User: The target is an acyl-ACP thioesterase from Spirochaetales, or possibly one domain of it, and the binder is a 77-residue minibinder.

Target: MIFEAKYTPVLEDYSRNGKLSPTAILKILENAGSRHSESAGDSILQGCRDGHGWVLTDWRLEILEYPAYRENIRTETWPEAGKIIFGTTRNFLMYDDKGKNVVKASTKWVRLDLNTGRPVKIEPELMEKYHPDEKKIFEDGKMPKITEPESWTAEKTIQLRRSDIDFNNHLHNLCYLDFALDMLPEPVYAECAFKSIRISYKSAVKEGETIIAKYAPVEGKHVVGIFGGDGSLKTLVELE

Starting binder: SSLLDSLTGDELAIAYAGNGRNVKADKVLQKAKAAYTDEQLRQAIADVLRSHFAEGPNALDDDDVQYFVDEIMDYLD

A model of the two together, with the target as the first chain:
């Protein structure tokens, strides 16, 4: 089923250039997916009680146009139909007030036992609650890899705020993009005109963990790695 | 023996289904891709999946295994 969600942006959703921020776009899409899960009877809270859950692993965003100040947003979202074992794809389309498609996005999700981290085979009955749709967003059907650069040109230790931690004791997925954006050179950050954003979540950051963000430019792209204090890679972000 | 002997099927499944979420397994797969022919790599992946997911609630049949092998090969390309 293609689920529809409407959203009226608030003041905090806009960047310094008066357009909807990349983080706000991600937030709006993520919340539309969550609302579909609730309507299908597969809420985040239900997953916590069962000890199984959907874990977001990837974003692929193509931003065709940043919605302007005061434009209302309409989002369509659906899980993609097809062969499903341990993971699935959820697709998104975002439209402005004029009905123009302004964002295309896909996510990958894995079903895990939340206590052990082991994969859990996805039962067909679970997916039937969503009525998956065969419609695809990207012609290549891929979640492109983010190539880790050979060396980093800048780094910064990040101090987590208490508000950065969700009710699962993990860093909110939205925070990784914000941390990545903060690593960018000032002219790139201020222009805020990315056409493409890829995020690959490798492992969750928990309350009390030290994190280090590292930046490198790679052939017209911006790559940010978010690392634990032990040097483990937590997340990769690629912006173009 | 194979280059994948250090992996469990769970690690392999998370590396693929999570698009490289298991960093150890992702690195092992990339190294194996550089060292194996495509047919050798397909067989090594299939062997891990069949052995690890033979029985129980996560059991994979032959169609599941073949689907996984194809998807992992595409992921590594």
């Amino acid at each position: 089923m293609i689920f529809e969600a409407k959203y009226t942006p608030v003041l905090e959703d806009y960047s310094r250039n008066g357009k909807l921020s990349p983080t706000a776009i991600l937030k709006i899409l993520e919340n539309a997916g969550s609302r579909h899960s609730e309507s299908a009877g597969d809420s985040i809270l239900q997953g916590c009680r069962d000890g199984h859950g959907w874990v977001l692993t990837d974003w692929r965003l193509e931003i065709l146009e940043y919605p302007a100040y005061r434009e209302n947003i309409r989002t369509e979202t659906w899980p993609e139909a097809g062969k499903i074992i341990f993971g699935t794809t959820r697709n998104f389309l975002m439209y402005d007030d004029k009905g123009k498609n302004v964002v295309k996005a896909s996510t990958k999700w894995v079903r895990l036992d939340l206590n052990t981290g082991r994969p859990v085979k996805i039962e067909p009955e679970l997916m039937e609650k969503y009525h998956p749709d065969e419609k695809k967003i990207f012609e290549d059907g891929k979640m492109p890899k983010i190539t880790e650069p050979e060396s980093w040109t800048a780094e910064k230790t990040i101090q987590l705020r208490r508000s950065d931690i969700d009710f699962n004791n993990h860093l909110h997925n939205l925070c990784y993009l914000d941390f990545a954006l903060d690593m960018l050179p000032e002219p790139v950050y201020a222009e805020c005109a990315f056409k493409s954003i890829r995020i690959s979540y490798k492992s969750a950051v928990k309350e009390g963990e030290t994190i280090i963000a590292k930046y490198a430019p790679v052939e017209g792209k911006h790559v940010v790695g978010i690392f634990g204090g032990d040097g483990s890679l937590k997340t990769l972000v690629e912006l173009e | 023996s194979s280059l994948l002997d250090s992996l469990t099927g769970d690690e392999l499944a998370i590396a693929y289904a999570g698009n490289g979420r298991n960093v150890k397994a992702d690195k092992v797969l990339q190294k194996a891709k550089a060292a194996y022919t495509d047919e050798q790599l397909r067989q090594a992946i299939a062997d891990v999946l069949r052995s690890h997911f033979a029985e129980g609630p996560n059991a994979l049949d032959d169609d599941d295994v073949q689907y996984f092998v194809d998807e992992i090969m595409d992921y590594l390309d």

What is the site like?

Advisor: The target's strands contribute Thr57, Asp58, Val110 and Leu112. Its loops add hydrophobic Ile85, Phe86 and Pro119, and basic Lys83, Arg118, Lys121, Lys145 and Lys202. All structures and changes in binding here are computed, not measured.

User: Call the best design so far the parent. What do the binder changes Ala59Leu and Leu76Gly do to the interaction?

Advisor: They are predicted to loosen it. Loop position 59 keeps its backbone hydrogen bond to the target's Lys121, while position 76 in helix 4 loses a faint touch with the target's Lys145. Glycine may destabilize that helix, but the contacts explain little.

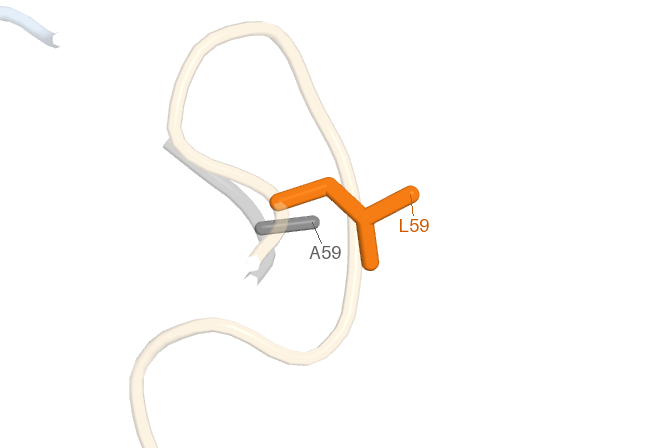
Ala59Leu, with no target residue near enough to draw; close-ups show old side chains in gray, new ones in orange and target residues in blue. In every panel, a dashed line is a polar contact in that particular model; the description keeps to bonds found in a majority of the models.

User: Do Ile14Leu and Asn58Met give the target a stronger partner than the parent?

Advisor: No, a weaker one in the prediction. In helix 1, Leu14 keeps the target's Pro119 but loses Leu112. In a loop, Met58 still lies against the target's Phe86, but gives up asparagine's hydrogen bonds to the backbone of Pro119 and Lys121. Either loss could matter.

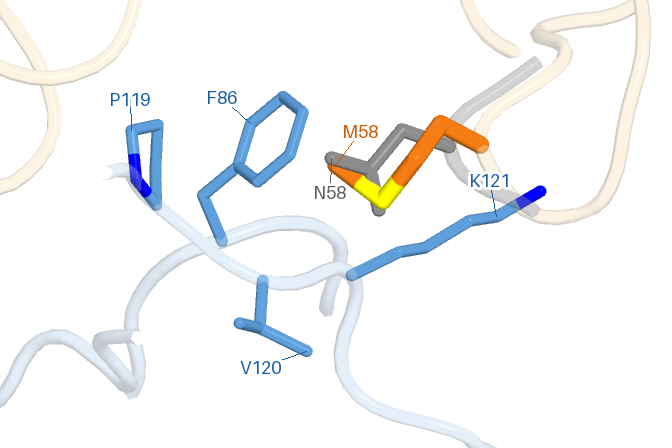
Asn58Met with the target's Phe86, Pro119, Val120 and Lys121.

User: Is Asp64Val favourable or unfavourable?

Advisor: Unfavourable for predicted binding, so the parent stays. Asp64, in helix 4, forms salt bridges with the target's Lys83 and Lys121. Valine trades both for contact with the target's Ile85, apparently too little compensation for leaving two lysines without that negative charge.

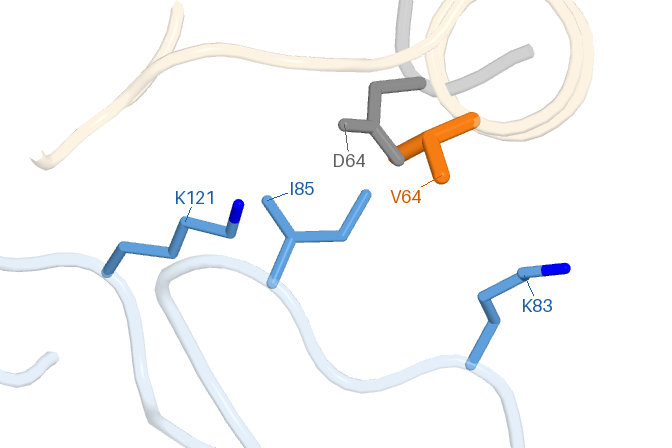
Asp64Val with the target's Lys83, Ile85 and Lys121.

User: Is the binder worse after Gln30Arg, Ala59Arg and Phe68Leu?

Advisor: No, it is predicted to bind better, and this variant becomes the parent. Leu68 in helix 4 covers the target's Ile85 and Phe86 as phenylalanine does, and Arg59 retains the backbone bond to Lys121. Arg30 in helix 2 brings a like charge near the target's Lys145, while the binder's Asp74 gains a salt bridge to Lys142. No single change can take the credit.

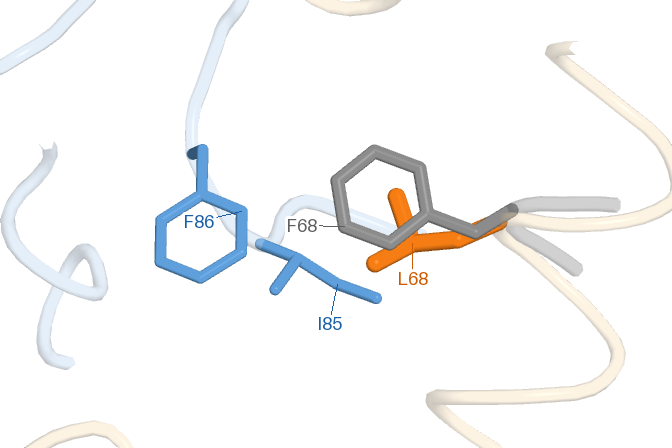
Phe68Leu with the target's Ile85 and Phe86.

User: What do Gly18Ser and Asp26Asn do to the interaction?

Advisor: In the model, they loosen it. Gly18 in helix 1 skims the target's Thr57 and Asp58, and serine adds only glancing contacts. Position 26 in helix 2 has no lasting contact either way. Space at 18 may be tight, though the two effects cannot be separated.

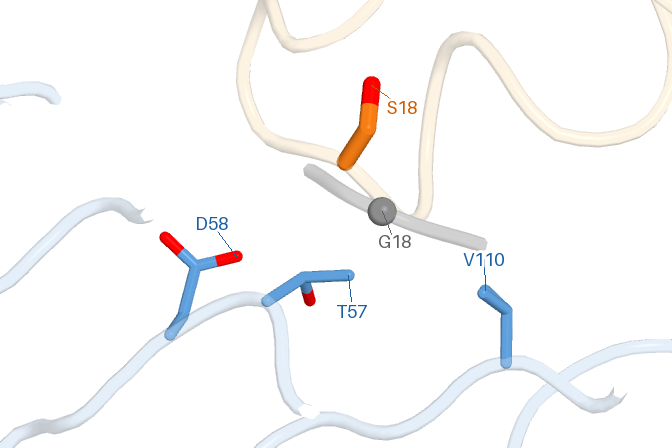
Gly18Ser with the target's Thr57, Asp58 and Val110.

User: Would Ile14Tyr with Leu68Asp make a stronger partner?

Advisor: No, a much weaker one is predicted. Tyr14 shifts from the target's Pro119 to Val110 and Leu112. Asp68 hardly reaches the target's Ile85 and Phe86, which leucine covers. Putting a charge beside that hydrophobic pair is probably costly, and the bulky tyrosine may contribute.

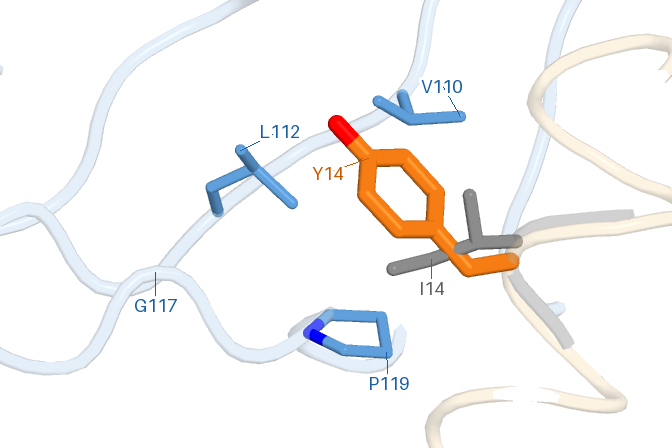
Ile14Tyr with the target's Val110, Leu112, Gly117 and Pro119.

User: Are Gly18Glu, Asn19Phe and Tyr67Arg favourable together?

Advisor: Strongly unfavourable, by the prediction. Glu18 pairs with the target's Arg198 but sits near its negative Asp58. Loop residue 19 goes from light contacts to resting against the target's Val55, Thr57 and Leu112. In helix 4, Arg67 loses tyrosine's packing with the target's Lys83 and Ile85 and its bond to the Lys83 backbone. The binder's Asp64 also loses its bridge to Lys83, so several causes are plausible.

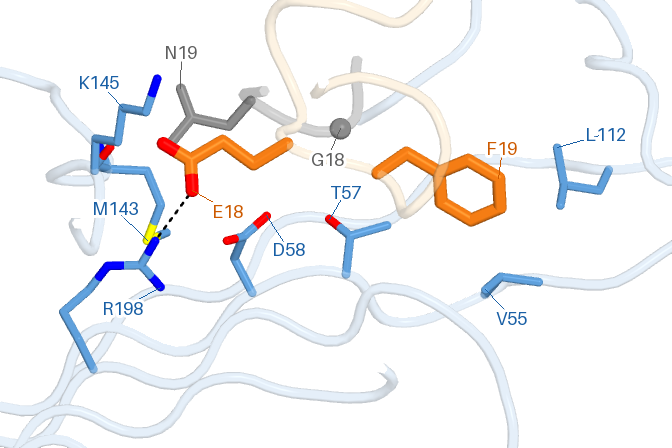
Asn19Phe and Gly18Glu, with the old binder laid onto the new pose, near the target's Thr57, Asp58, Leu112 and Arg198.

User: Is the binder worse after Gly18Leu alone?

Advisor: Yes, it is predicted to bind far worse, even though leucine presses against the target's Thr57 where glycine only brushes it. Together with the serine and glutamate variants, this suggests that the helix approaches the target too closely here to accommodate a side chain comfortably.

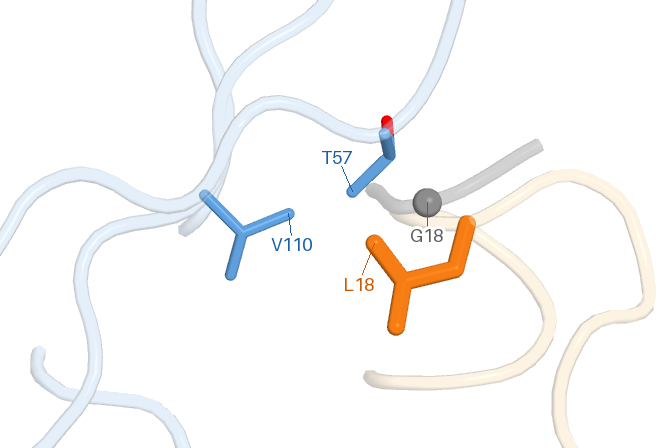
Gly18Leu with the target's Thr57 and Val110.

User: How do Gly20Tyr and Asn58Gly affect the interaction?

Advisor: They loosen the modelled interaction greatly. Gly20, in a loop, grazes the target's Lys202, and tyrosine adds only marginal contacts. Gly58 loses the contact with the target's Phe86 and the hydrogen bonds to Pro119 and Lys121. The methionine variant lacks those bonds too, which points to a role for asparagine's amide, though neither variant isolates it.

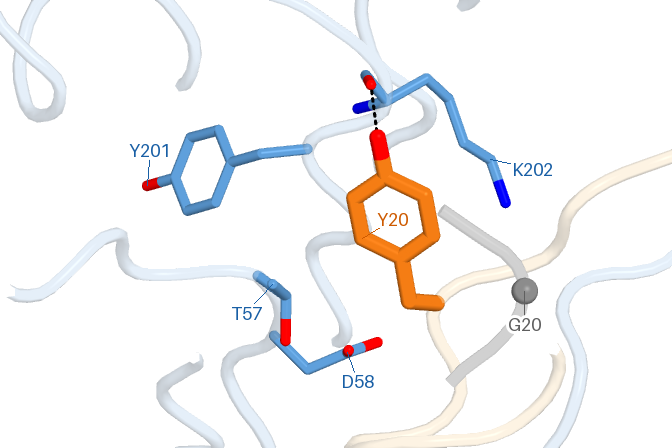
Gly20Tyr with the target's Thr57, Asp58, Tyr201 and Lys202.

User: Does the target get a stronger partner from Asp26Asn and Pro57Ile?

Advisor: No, the computed partner is weaker. Position 26 again has no lasting contact. The binder's loop residue 57 only skirts the target's Lys121, with isoleucine also brushing Glu123. These contacts do not explain the result; losing proline's rigidity or aspartate's charge might.

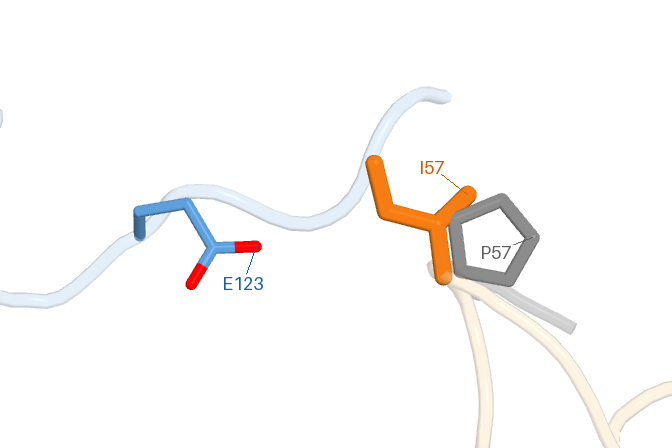
Pro57Ile with the target's Glu123.

User: Are Phe53Glu and Asp74Gly favourable or unfavourable?

Advisor: They are predicted to be very unfavourable. Phe53 in helix 3 rests against the target's Phe86, and glutamate exchanges that for a salt bridge with Arg118. Gly74 in helix 4 loses the bridge to the target's Lys142. An exposed ion pair is probably a poor substitute for aromatic packing, and glycine may also weaken the helix.

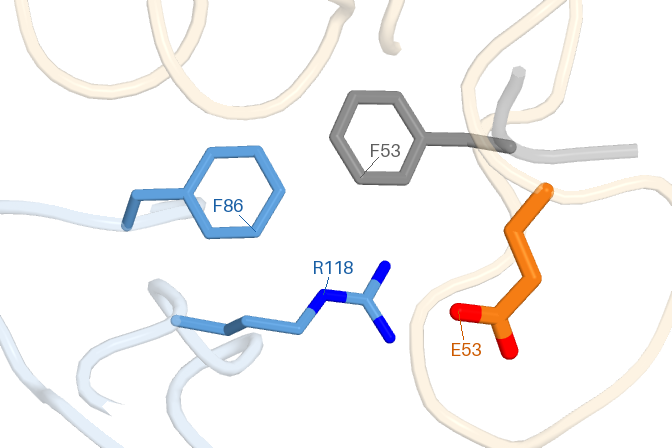
Phe53Glu with the target's Phe86 and Arg118.

User: Does Tyr16Ala leave the binder worse than the parent?

Advisor: No, predicted binding improves, making this the new parent. Either residue at this helix 1 position only grazes the target's Lys108. Elsewhere, the binder's Ile14 regains the target's Leu112 and its Val23 meets Lys202, so removing the ring may let the binder settle better. The gain comes despite Asp74 losing its salt bridge.

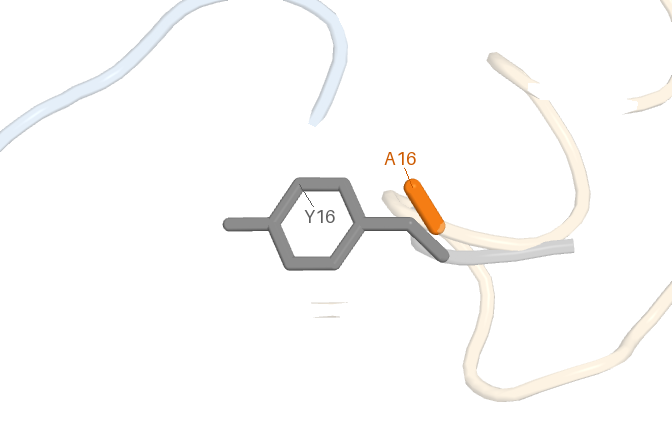
Tyr16Ala, with no target residue near enough to draw.

User: What does Arg30Thr do to the interaction?

Advisor: Nothing notable; the predicted interaction holds, and the parent keeps Arg30. Arginine lies against the target's Lys145 despite their like charges, whereas threonine scarcely reaches it. Lost contact and relieved repulsion may cancel.

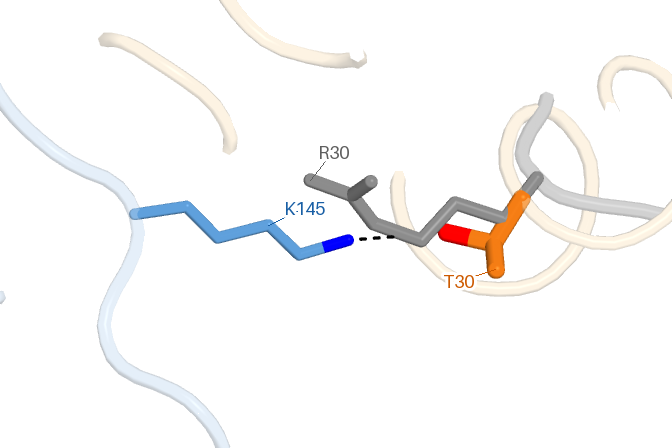
Arg30Thr with the target's Lys145.

User: Does Tyr67His make a stronger partner?

Advisor: No, an equivalent one in the model, so Tyr67 stays. Histidine still lies against the target's Lys83 and Ile85, though without the hydrogen bond to the Lys83 backbone, and the binder's Asp63 picks up a salt bridge to that lysine. Given the arginine variant, ring packing may matter more than the bond.

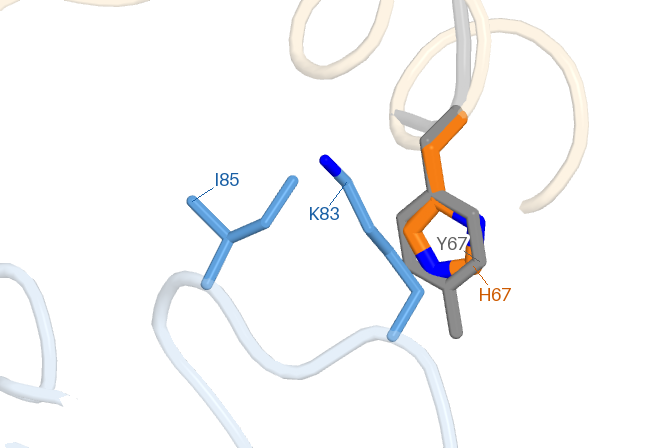
Tyr67His with the target's Lys83 and Ile85.

User: Is Val23Pro with Gln40Glu favourable?

Advisor: The pair looks neutral for predicted binding and is not carried forward. Proline in helix 2 meets the target's Lys202 as valine does, probably tolerated because it sits near the start of the helix. Position 40 in helix 3 makes no lasting contact with either side chain.

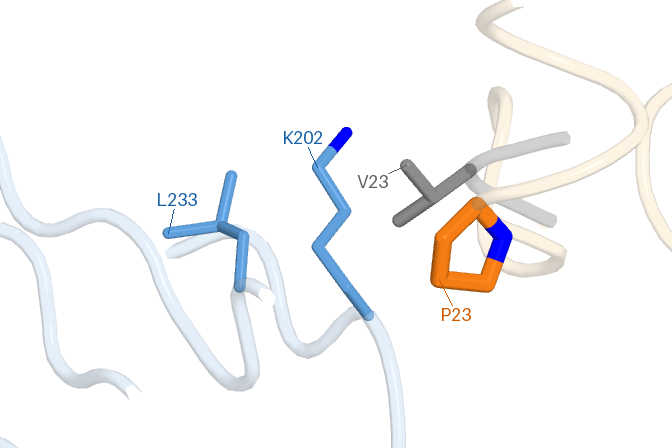
Val23Pro with the target's Lys202 and Leu233.

User: Is the binder worse after Ala15Phe and Arg21Ala?

Advisor: No, it is predicted to bind better, and both changes enter the parent. Position 15 in helix 1 has no lasting target contact before or after. Loop residue 21 keeps the target's Thr57, but loses Lys202 and a hydrogen bond to the Tyr201 backbone. Meanwhile the binder's Gly18 gains a backbone hydrogen bond to Thr57. Removing a long, positive side chain may allow a closer fit, or Phe15 may help within the binder.

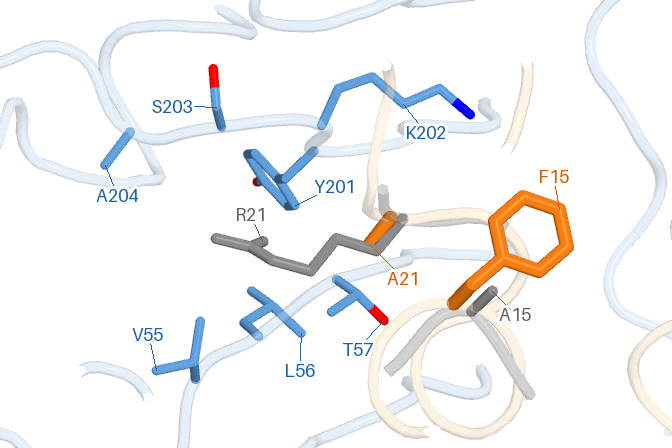
Arg21Ala and Ala15Phe, with the target's Thr57, Tyr201 and Lys202 among the residues drawn.

User: What do Ala16Asp and Gly20Asp do to the interaction?

Advisor: They are predicted to loosen it sharply. Asp16 adds faint contacts with the target's Thr57 and negative Asp58, and Asp20 only skims Lys202 and Ser203. The binder's Ile14, Ala17 and Gly18 lose their respective contacts with Leu112, Phe86 and Thr57, suggesting that helix 1 shifts. As with the tyrosine variant, the loop may need glycine at 20, but that change is never isolated.

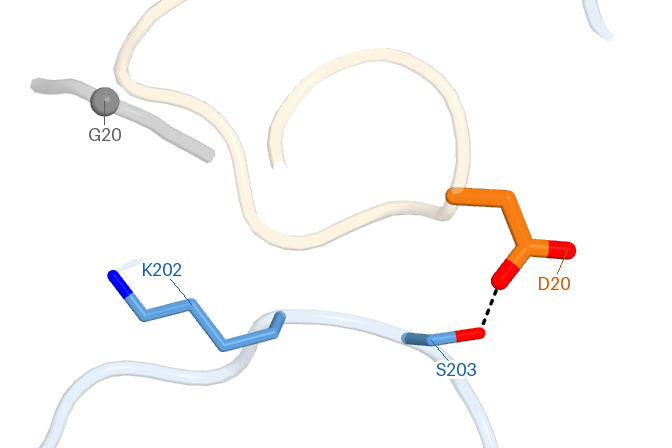
Gly20Asp, with the old binder laid onto the new pose, beside the target's Lys202 and Ser203.

User: Which design is best overall?

Advisor: The one carrying Ala15Phe, Tyr16Ala, Arg21Ala, Gln30Arg, Ala59Arg and Phe68Leu. It is predicted to bind far better than the starting binder, with a confidently modelled interface.

Final binder: SSLLDSLTGDELAIFAAGNGANVKADKVLRKAKAAYTDEQLRQAIADVLRSHFAEGPNRLDDDDVQYLVDEIMDYLD

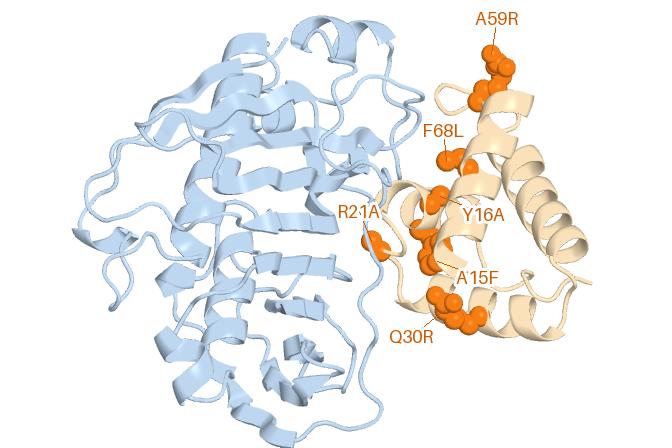
The final complex, with the target in pale blue, the binder in pale orange and side chains that differ from the start as orange spheres.

User: What does this target want from a binder?

Advisor: The predictions favour hydrophobic cover for the target's Ile85 and Phe86, supplied by the binder's Ala13, Ala17, Phe53, Leu60 and Leu68, with a ring such as tyrosine or histidine at 67. The binder's Ile14 suits the target's Leu112 and Pro119.

Around that patch, they favour the binder's Asp64 between the target's Lys83 and Lys121, and its Asn58 bonding to the target's backbone. The binder's Asp10 also pairs with Arg118, though no variant tests it. Near the target's Thr57 and Asp58, small binder residues fare best: glycine at 18, alanine at 16, and probably glycine at 20 and alanine at 21. Binder positions 23, 30 and 40 tolerate the changes tried.

The predictions argue against side chains at 18, removing the charge at 64 and, less certainly because other changes accompany them, acidic residues at 53 or 68. An added contact or salt bridge does not by itself mean better predicted binding.